# Antibody side chains at a loop of glutaredoxin-3

The site on bacterial glutaredoxin-3 mixes greasy side chains, a charged arginine and exposed loop backbone. Covering such a surface poses a chemical problem: polar groups that lose their water need new partners, while the nonpolar parts need a close fit.

Target: MARDVTVYTTSTCPHCSHVKEFLSQKGVRFKEFNVADDERARDEMVRKTGRMAVPTIIVDGHVVVGFNRSELEKLLMQ

Starting antibody Fv: VH: QVQLVQSGAEVAKPGTSVKLSCKASGYDFTGYSIQWVKQRPGQGLEWIGTIYPLFNWTGYAQKFQGKATLTADKSSKTVYMHLSSLASEDSAVYYCARIKIEGIYGMDYWGQGTSVTVSS VL: DIVMTQSHLSMSTSLGDPVSITCKASQDINNELAWYQQKPGQSPRRLIYSASTRAIGVPDRFTGSGAGTDFTFTISSVQAEDLAVYYCQQTKRFPLTFGGGTKLEIK

Folding the sequences together gives this model.
């Protein structure tokens, strides 16, 4: 069953690298938007989450702000 | 050591404008957003808006749309707030404060505040 | 906008006594709440973030608790230097709104 996973990042964000590494180790495919370079992605992140923070991960519509490993594991095991 | 040093007190006439500054030092300037907070005499804290210098992105509370304009200069590590069409209700202390862009855990460092007095 | 309500504008306590200050959110903010202390004539200082995590350098007598919509800030043994106004702030979504503040007075 494919998950709909989106990650909002910047290239200078260490926790963003940790999230991407975590998802890759779990074999999870995801879309990545760099919010420093993509104005439309910035606007979409604020519209969907109400804030501007990186990393932000959306798993099947559920928003996780920051690298919250336990929350991500819950969502991915469902 | 982290510092946010704000510009000096302002006295202005109604209908004019002022530009306040907040100069950052001692940390990675683009790793944080800068928040602006208003406090009228004897009153509470009111969030005005935020600027993300990394993206030059801004967000404002609805009350301050058109009143406040935030800009940043990455080379001088300084954020500016322009307040337009000054009225008596704009008399307040204005603080800048930072929030880390990796998560939003509140304002971990605050400037000393800038007093704005609007008088005829 | 998420409205933050501190139901008590002021509270009086005695040195050495515990005190608790409450804050209610108009909608679920999970644990995304900070507490600030503002002493007379000073800038605010963050004491607590993520509802219960003490900021570095903040004494152990300051604690925070709660989740969802109901939050409590507690000083276990009030000291003279704790005379201040205490504000909650939700950090979940823009605008990052503050509570109205609770002034702690010492009898």

The structures and every effect on binding described here are computed, not measured. Numbering runs sequentially along each chain, and residues marked heavy or light belong to the antibody.

At the start, heavy Tyr52, Phe55 and Trp57 and light Phe94 surround target Met52. Light Glu32 forms a salt bridge with target Arg51, and the CDR-H3 backbone pairs with target Val54. Each design is built on, and compared with, the best design so far.

## Design 1: heavy p.Ile101Phe + light p.Glu32Ser + light p.Thr91Ile + light p.Phe94Gly

This combination is predicted to be very harmful and is dropped. No reliable complex emerges, so only the old contacts can be read. Heavy Ile101 held target Val54, light Glu32 paired with target Arg51, light Thr91 grazed that arginine, and light Phe94 lay against it and target Met52. Losing a charge and a ring together is plausibly costly, but no single change can be blamed.

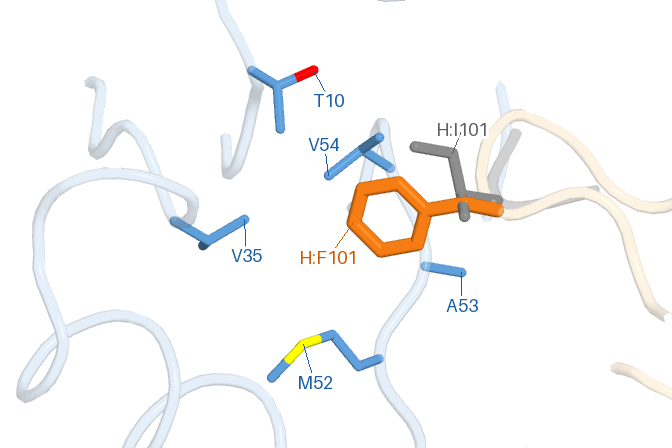
Heavy p.Ile101Phe near target Met52, Ala53 and Val54, with the old side chain gray, the new one orange and target residues blue. The close-ups each come from a single predicted structure, whose polar contacts are dashed; a bond that most other predictions lack is treated as absent in the text.

## Design 2: light p.Lys92Arg

Swapping these cations in CDR-L3 is predicted to be harmless, with no gain, and lysine stays. Either residue hydrogen-bonds to target Arg51 through its backbone, which may explain the indifference. Arginine also brings its positive charge close to that of the target, at no evident cost.

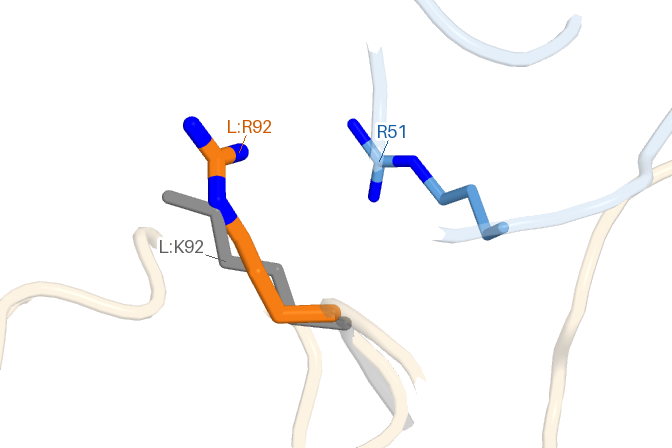
Light p.Lys92Arg beside target Arg51.

## Design 3: heavy p.Tyr52Val + heavy p.Phe55Glu + light p.Glu32Gln + light p.Lys92Gln

Together these changes are expected to hurt badly, and none is kept. The model finds no dependable placement for the antibody. Gone are the CDR-H2 rings that covered target Met52 and the charge that paired light Glu32 with target Arg51; light Lys92 had bonded through its backbone. Stripping nonpolar cover and an ion pair at once is a likely cause.

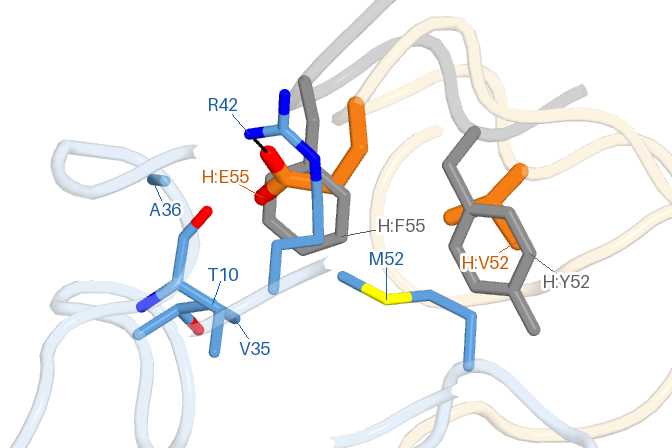
Heavy p.Phe55Glu + p.Tyr52Val near target Val35, Ala36, Arg42 and Met52.

## Design 4: heavy p.Leu54Ser

Predicted binding is essentially unchanged, and leucine is retained. This CDR-H2 residue only brushed target Thr10, and serine only brushes target Ala36, as expected of a peripheral position. Elsewhere, heavy Trp57 gains target Arg42, while heavy Glu102 and Gly103 lose hydrogen bonds to the backbone of target His15 and Val54.

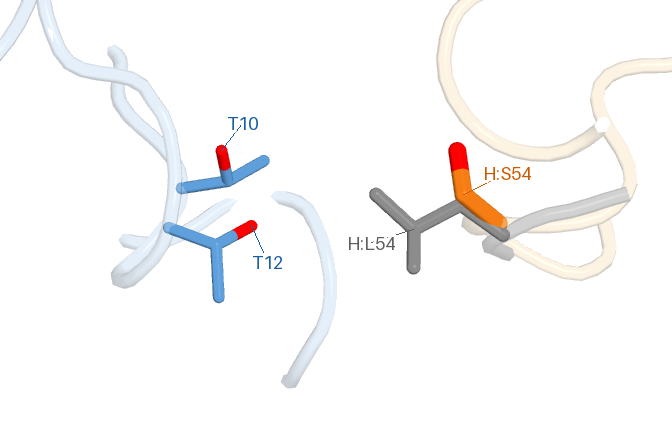
Heavy p.Leu54Ser near target Thr10 and Thr12.

## Design 5: light p.Phe94Tyr

Adding a hydroxyl to this CDR-L3 ring is predicted to be helpful, and this becomes the best design so far. Like phenylalanine, tyrosine pairs backbone to backbone with target Gly50 and rests on target Arg51 and Met52. It adds a hydrogen bond to the Met52 backbone, probably the source of the gain, since it satisfies a polar group without giving up packing. Heavy Phe55 loses touch with target Thr10.

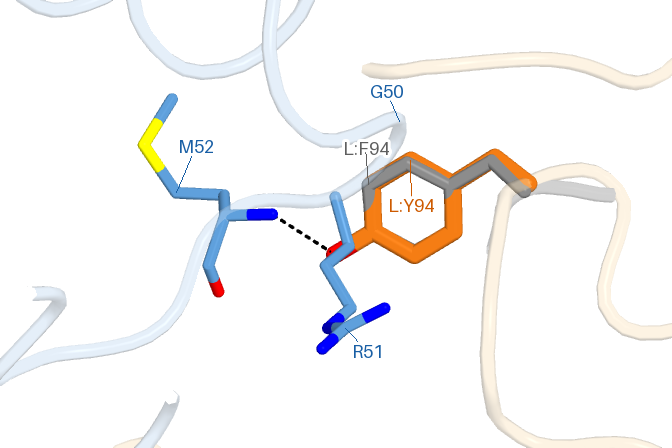
Light p.Phe94Tyr against target Gly50, Arg51 and Met52.

## Design 6: light p.Lys92Arg

With light Tyr94 in place, this change is again predicted to be harmless, and it is not adopted. The backbone bond to target Arg51 persists, and the new side chain now lies against that arginine. The extra contact and the repulsion between like charges may roughly cancel.

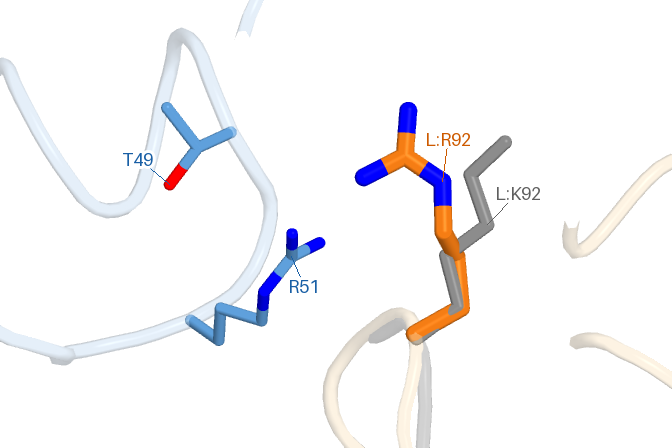
Light p.Lys92Arg near target Thr49 and Arg51.

## Design 7: heavy p.Tyr52Phe

Removing this CDR-H2 hydroxyl is expected to help, and the change is carried forward. The ring still sits on target Met52 but gives up its hydrogen bond to that residue's backbone. Light Tyr94 already bonds there, so the heavy-chain hydroxyl may have become redundant and costly to bury. The gain comes although heavy Ile101 stops packing against target Val54 and light Lys92 nears the like charge of target Arg51.

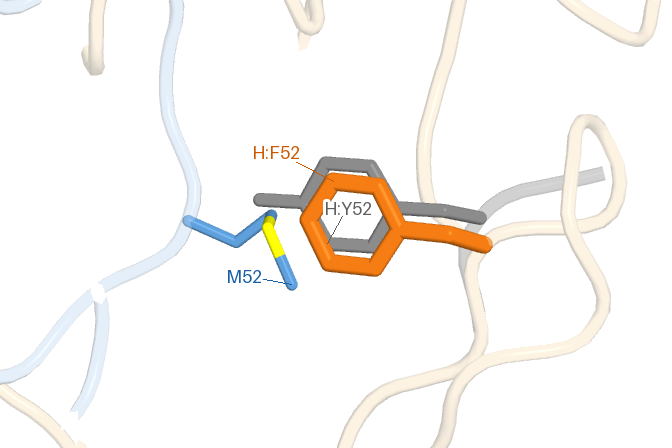
Heavy p.Tyr52Phe beside target Met52.

## Design 8: light p.Glu32Leu

Leucine at this CDR-L1 position is predicted to be harmful, so glutamate stays. The salt bridge to target Arg51 gives way to nonpolar contact with target Val65. Heavy Ile104 also shifts from Arg51 to Val65, and light Thr91 takes over the backbone bond to Arg51 from light Lys92. The new packing apparently cannot pay for leaving the arginine without a countercharge.

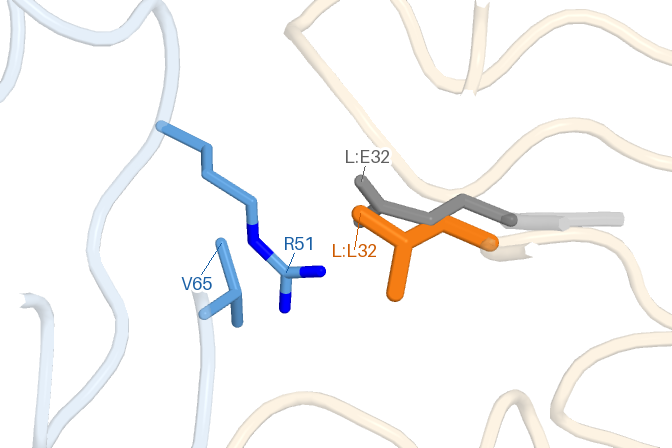
Light p.Glu32Leu near target Arg51 and Val65.

## Design 9: heavy p.Glu102Thr

This CDR-H3 change is expected neither to help nor to hurt, and is set aside. Glutamate lay against target Cys13, whereas threonine only skims target Ala53, Val54 and Val65. Heavy Gly103 loses its backbone bond to Val54, but heavy Ile101 regains packing there and heavy Trp57 reaches target Arg42. The acid seems dispensable.

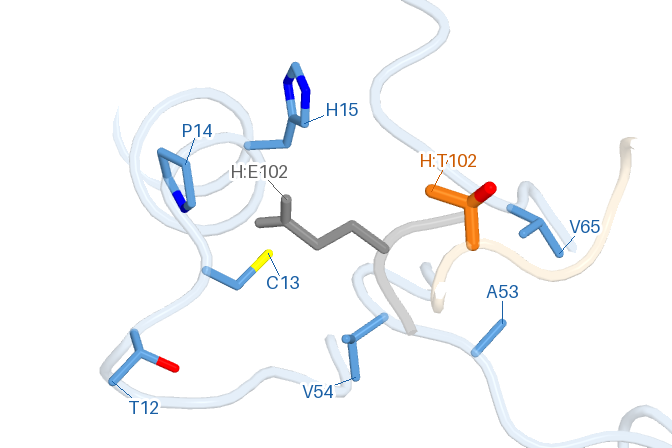
Heavy p.Glu102Thr near target Cys13, Ala53, Val54 and Val65.

## Design 10: heavy p.Glu102Arg

Reversing the charge is expected to hurt, and glutamate remains. Arginine trades contact with target Cys13 for packing and a hydrogen bond with target His15. Heavy Gly103 loses its bond to target Val54, as it did with the tolerated threonine, and heavy Ile104 leaves target Arg51. A long cation may fit this loop poorly, though the contacts do not settle the reason.

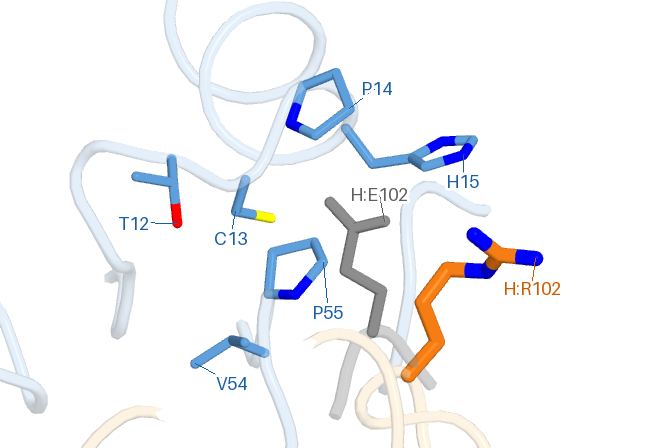
Heavy p.Glu102Arg near target Cys13, His15 and Val54.

## Design 11: heavy p.Phe55Ser

The smaller CDR-H2 side chain is predicted to be harmful and is not kept. Phenylalanine spanned target Val35, Ala36, Arg42 and Met52; serine reaches only Ala36. Heavy Phe52, Trp57 and Ile101 pick up contacts with target Thr10, Arg42 and Val54, respectively, but these seem a poor substitute for a broad ring across the patch.

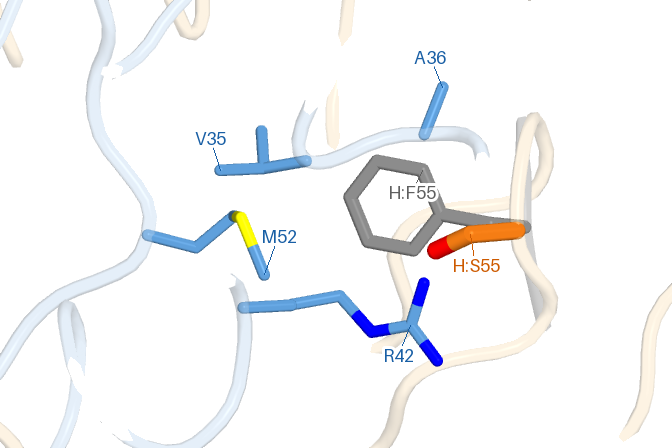
Heavy p.Phe55Ser near target Val35, Ala36, Arg42 and Met52.

## Design 12: light p.Tyr94Arg

Arginine here is predicted to be severely harmful, and tyrosine stays. No credible binding geometry is found. Tyrosine had fitted along target Gly50, Arg51 and Met52, and its replacement would presumably put a flexible cation against Arg51 while removing the flat surface over Met52.

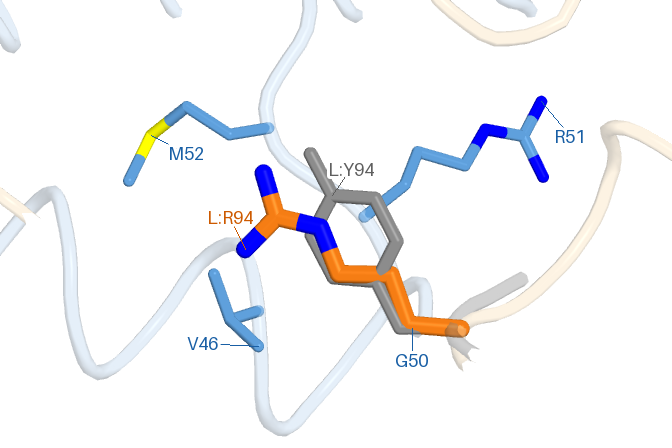
Light p.Tyr94Arg laid onto the earlier design's pose, near target Val46, Gly50, Arg51 and Met52.

## Design 13: light p.Tyr94Phe

Returning to phenylalanine is expected to hurt greatly, so it is rejected. The ring keeps its packing and the backbone pairing with target Gly50, but the bond to the target Met52 backbone disappears, as does that between heavy Gly103 and target Val54. In the starting design, heavy Tyr52 bonded to the Met52 backbone. With phenylalanine at both positions neither ring can, which suggests that this backbone needs a polar partner.

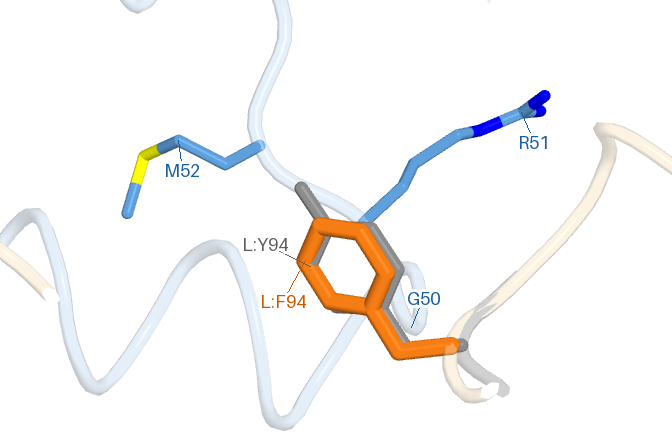
Light p.Tyr94Phe against target Gly50, Arg51 and Met52.

## Design 14: light p.Tyr94Met

Methionine, too, is predicted to be very harmful and is discarded. It preserves the pairing with target Gly50 and the contact with target Arg51, but loses both the packing and the hydrogen bond at target Met52. Nonpolar bulk alone does not appear to meet this position's needs.

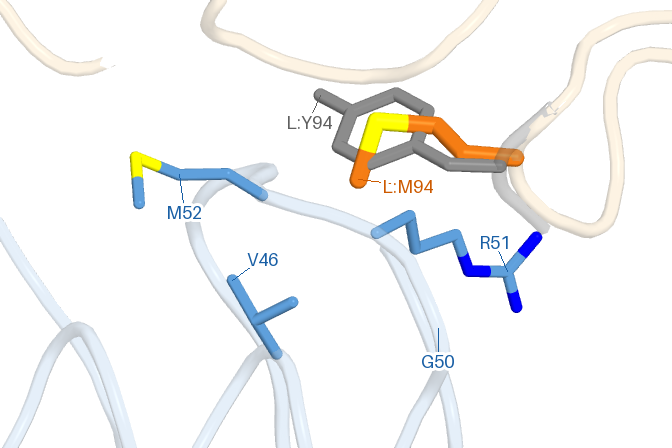
Light p.Tyr94Met near target Val46, Gly50, Arg51 and Met52.

## Design 15: heavy p.Ile104Trp

Enlarging this CDR-H3 residue is expected to hurt, and isoleucine stays. Tryptophan keeps the contact with target Arg51 and adds target Ala53. However, light Tyr94 now leans on target Gly50 and loses its packing and hydrogen bond at target Met52. The indole probably crowds the tyrosine out of a more valuable position.

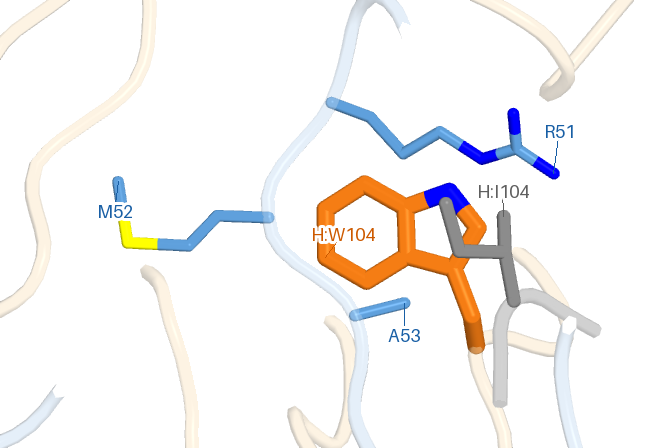
Heavy p.Ile104Trp near target Arg51, Met52 and Ala53.

## Design 16: heavy p.Ile99Glu + light p.Glu32Leu + light p.Thr91Asn + light p.Lys92Arg

This set is predicted to be helpful and is carried forward whole. In CDR-H3, heavy Ile99 made no lasting contact, but Glu99 forms a salt bridge with target Arg51. Light Leu32 gives up the old bridge and settles on target Val65. Light Asn91 bonds to Arg51 through its backbone, where threonine had no stable contact. Light Arg92 leaves Arg51 to bond with the target Thr49 backbone and lie on target Val63.

Around them, heavy Leu54, Trp57 and Ile101 gain packing, while heavy Glu102, Gly103 and Ile104 lose their contacts with target Cys13, Val54 and Arg51, respectively. Light Leu32 alone was predicted to hurt, so one reading is that relocating the countercharge frees that position for nonpolar contact. The gain still belongs to the set, since no design isolates heavy Glu99 or light Asn91.

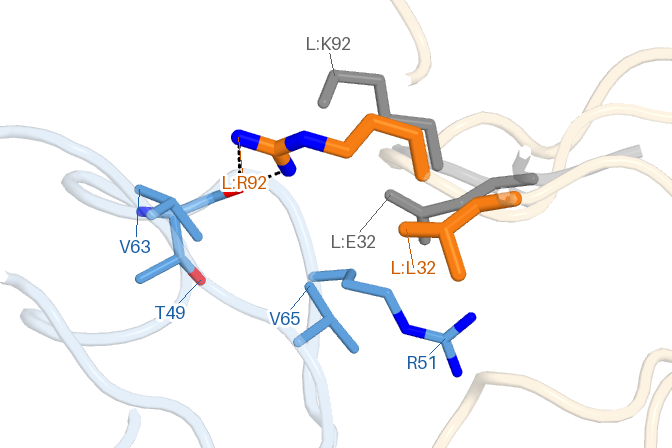
Light p.Lys92Arg + p.Glu32Leu near target Thr49, Arg51, Val63 and Val65.

## Design 17: heavy p.Phe52Met + heavy p.Leu54Gln + heavy p.Glu99Gln + light p.Tyr94Glu

These changes are jointly expected to hurt and are dropped. Methionine at heavy position 52 loses the ring's contact with target Met52. Heavy Gln54 trades packing on target Thr10 for a hydrogen bond to target Thr12, and heavy Gln99 reduces the salt bridge with target Arg51 to a hydrogen bond. Light Glu94 supplies a new bridge while keeping tyrosine's contacts. Thinner aromatic cover around target Met52 may outweigh these polar gains, but the effects cannot be separated.

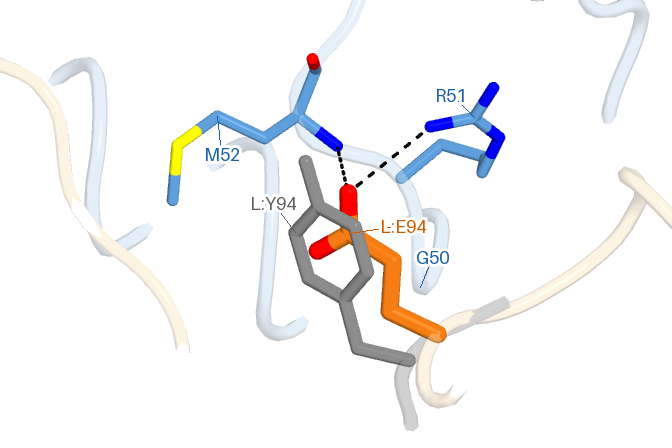
Light p.Tyr94Glu against target Gly50, Arg51 and Met52.

## Design 18: heavy p.Trp57Asp + heavy p.Glu102Asn + light p.Asn30His + light p.Arg92Gln

The combination is predicted to be strongly harmful and is not kept. The antibody shifts on the target. Heavy Trp57 covered target Arg42, Val46 and Met52, whereas aspartate ends up near the like charge of target Glu21. Heavy position 102 moves from target His15 to Phe30. Light position 30 exchanges a hydrogen bond to target Glu71 for contact with Ala2, and light Gln92 leaves target Thr49 and Val63, making only glancing contacts. Loss of the indole is a plausible trigger, though it is not tested alone.

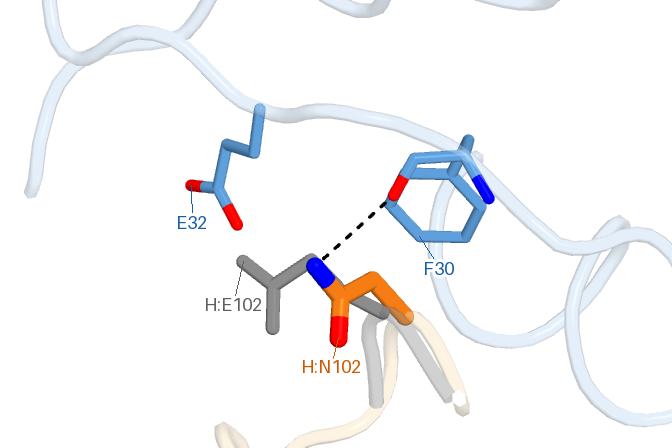
Heavy p.Glu102Asn near target Phe30 and Glu32, with the old binder laid onto the new pose.

## What the predictions favor at this site

Design 16 is the best overall, with a confidently modelled interface and far better predicted binding than the start. It carries heavy p.Tyr52Phe + p.Ile99Glu and light p.Glu32Leu + p.Thr91Asn + p.Lys92Arg + p.Phe94Tyr.

Final sequence: VH: QVQLVQSGAEVAKPGTSVKLSCKASGYDFTGYSIQWVKQRPGQGLEWIGTIFPLFNWTGYAQKFQGKATLTADKSSKTVYMHLSSLASEDSAVYYCAREKIEGIYGMDYWGQGTSVTVSS VL: DIVMTQSHLSMSTSLGDPVSITCKASQDINNLLAWYQQKPGQSPRRLIYSASTRAIGVPDRFTGSGAGTDFTFTISSVQAEDLAVYYCQQNRRYPLTFGGGTKLEIK

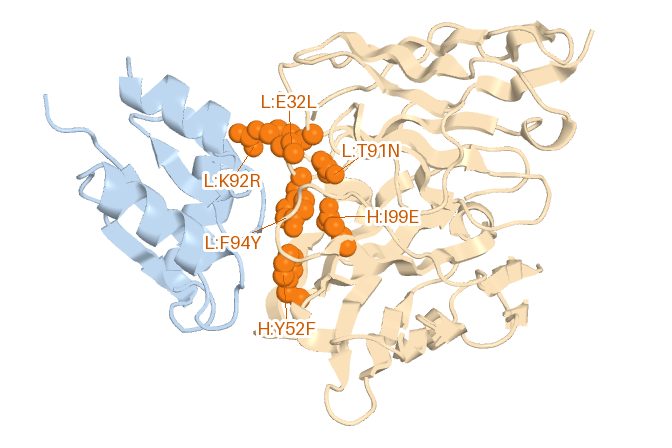
The whole final complex, with the target pale blue, the binder pale orange and side chains that differ from the start as orange spheres.

The predictions favor aromatic cover around target Met52, from heavy Phe52, Phe55 and Trp57, together with a polar partner for its backbone. Light Tyr94 provides ring and hydroxyl at once, and with it in place heavy position 52 does better without a hydroxyl.

Target Arg51 appears to want an acidic partner. The favored arrangement puts that acid at heavy position 99, with light Leu32 on target Val65 and light Arg92 reaching target Thr49 and Val63. Backbone pairing with target Gly50 and Val54, from light Tyr94 and heavy Ile101, persists from start to finish.

Heavy position 54 tolerates serine, and heavy position 102 threonine. The predictions argue against shrinking heavy Phe55, putting arginine at heavy position 102 or tryptophan at heavy position 104, replacing light Tyr94, and removing the countercharge to target Arg51 without supplying another.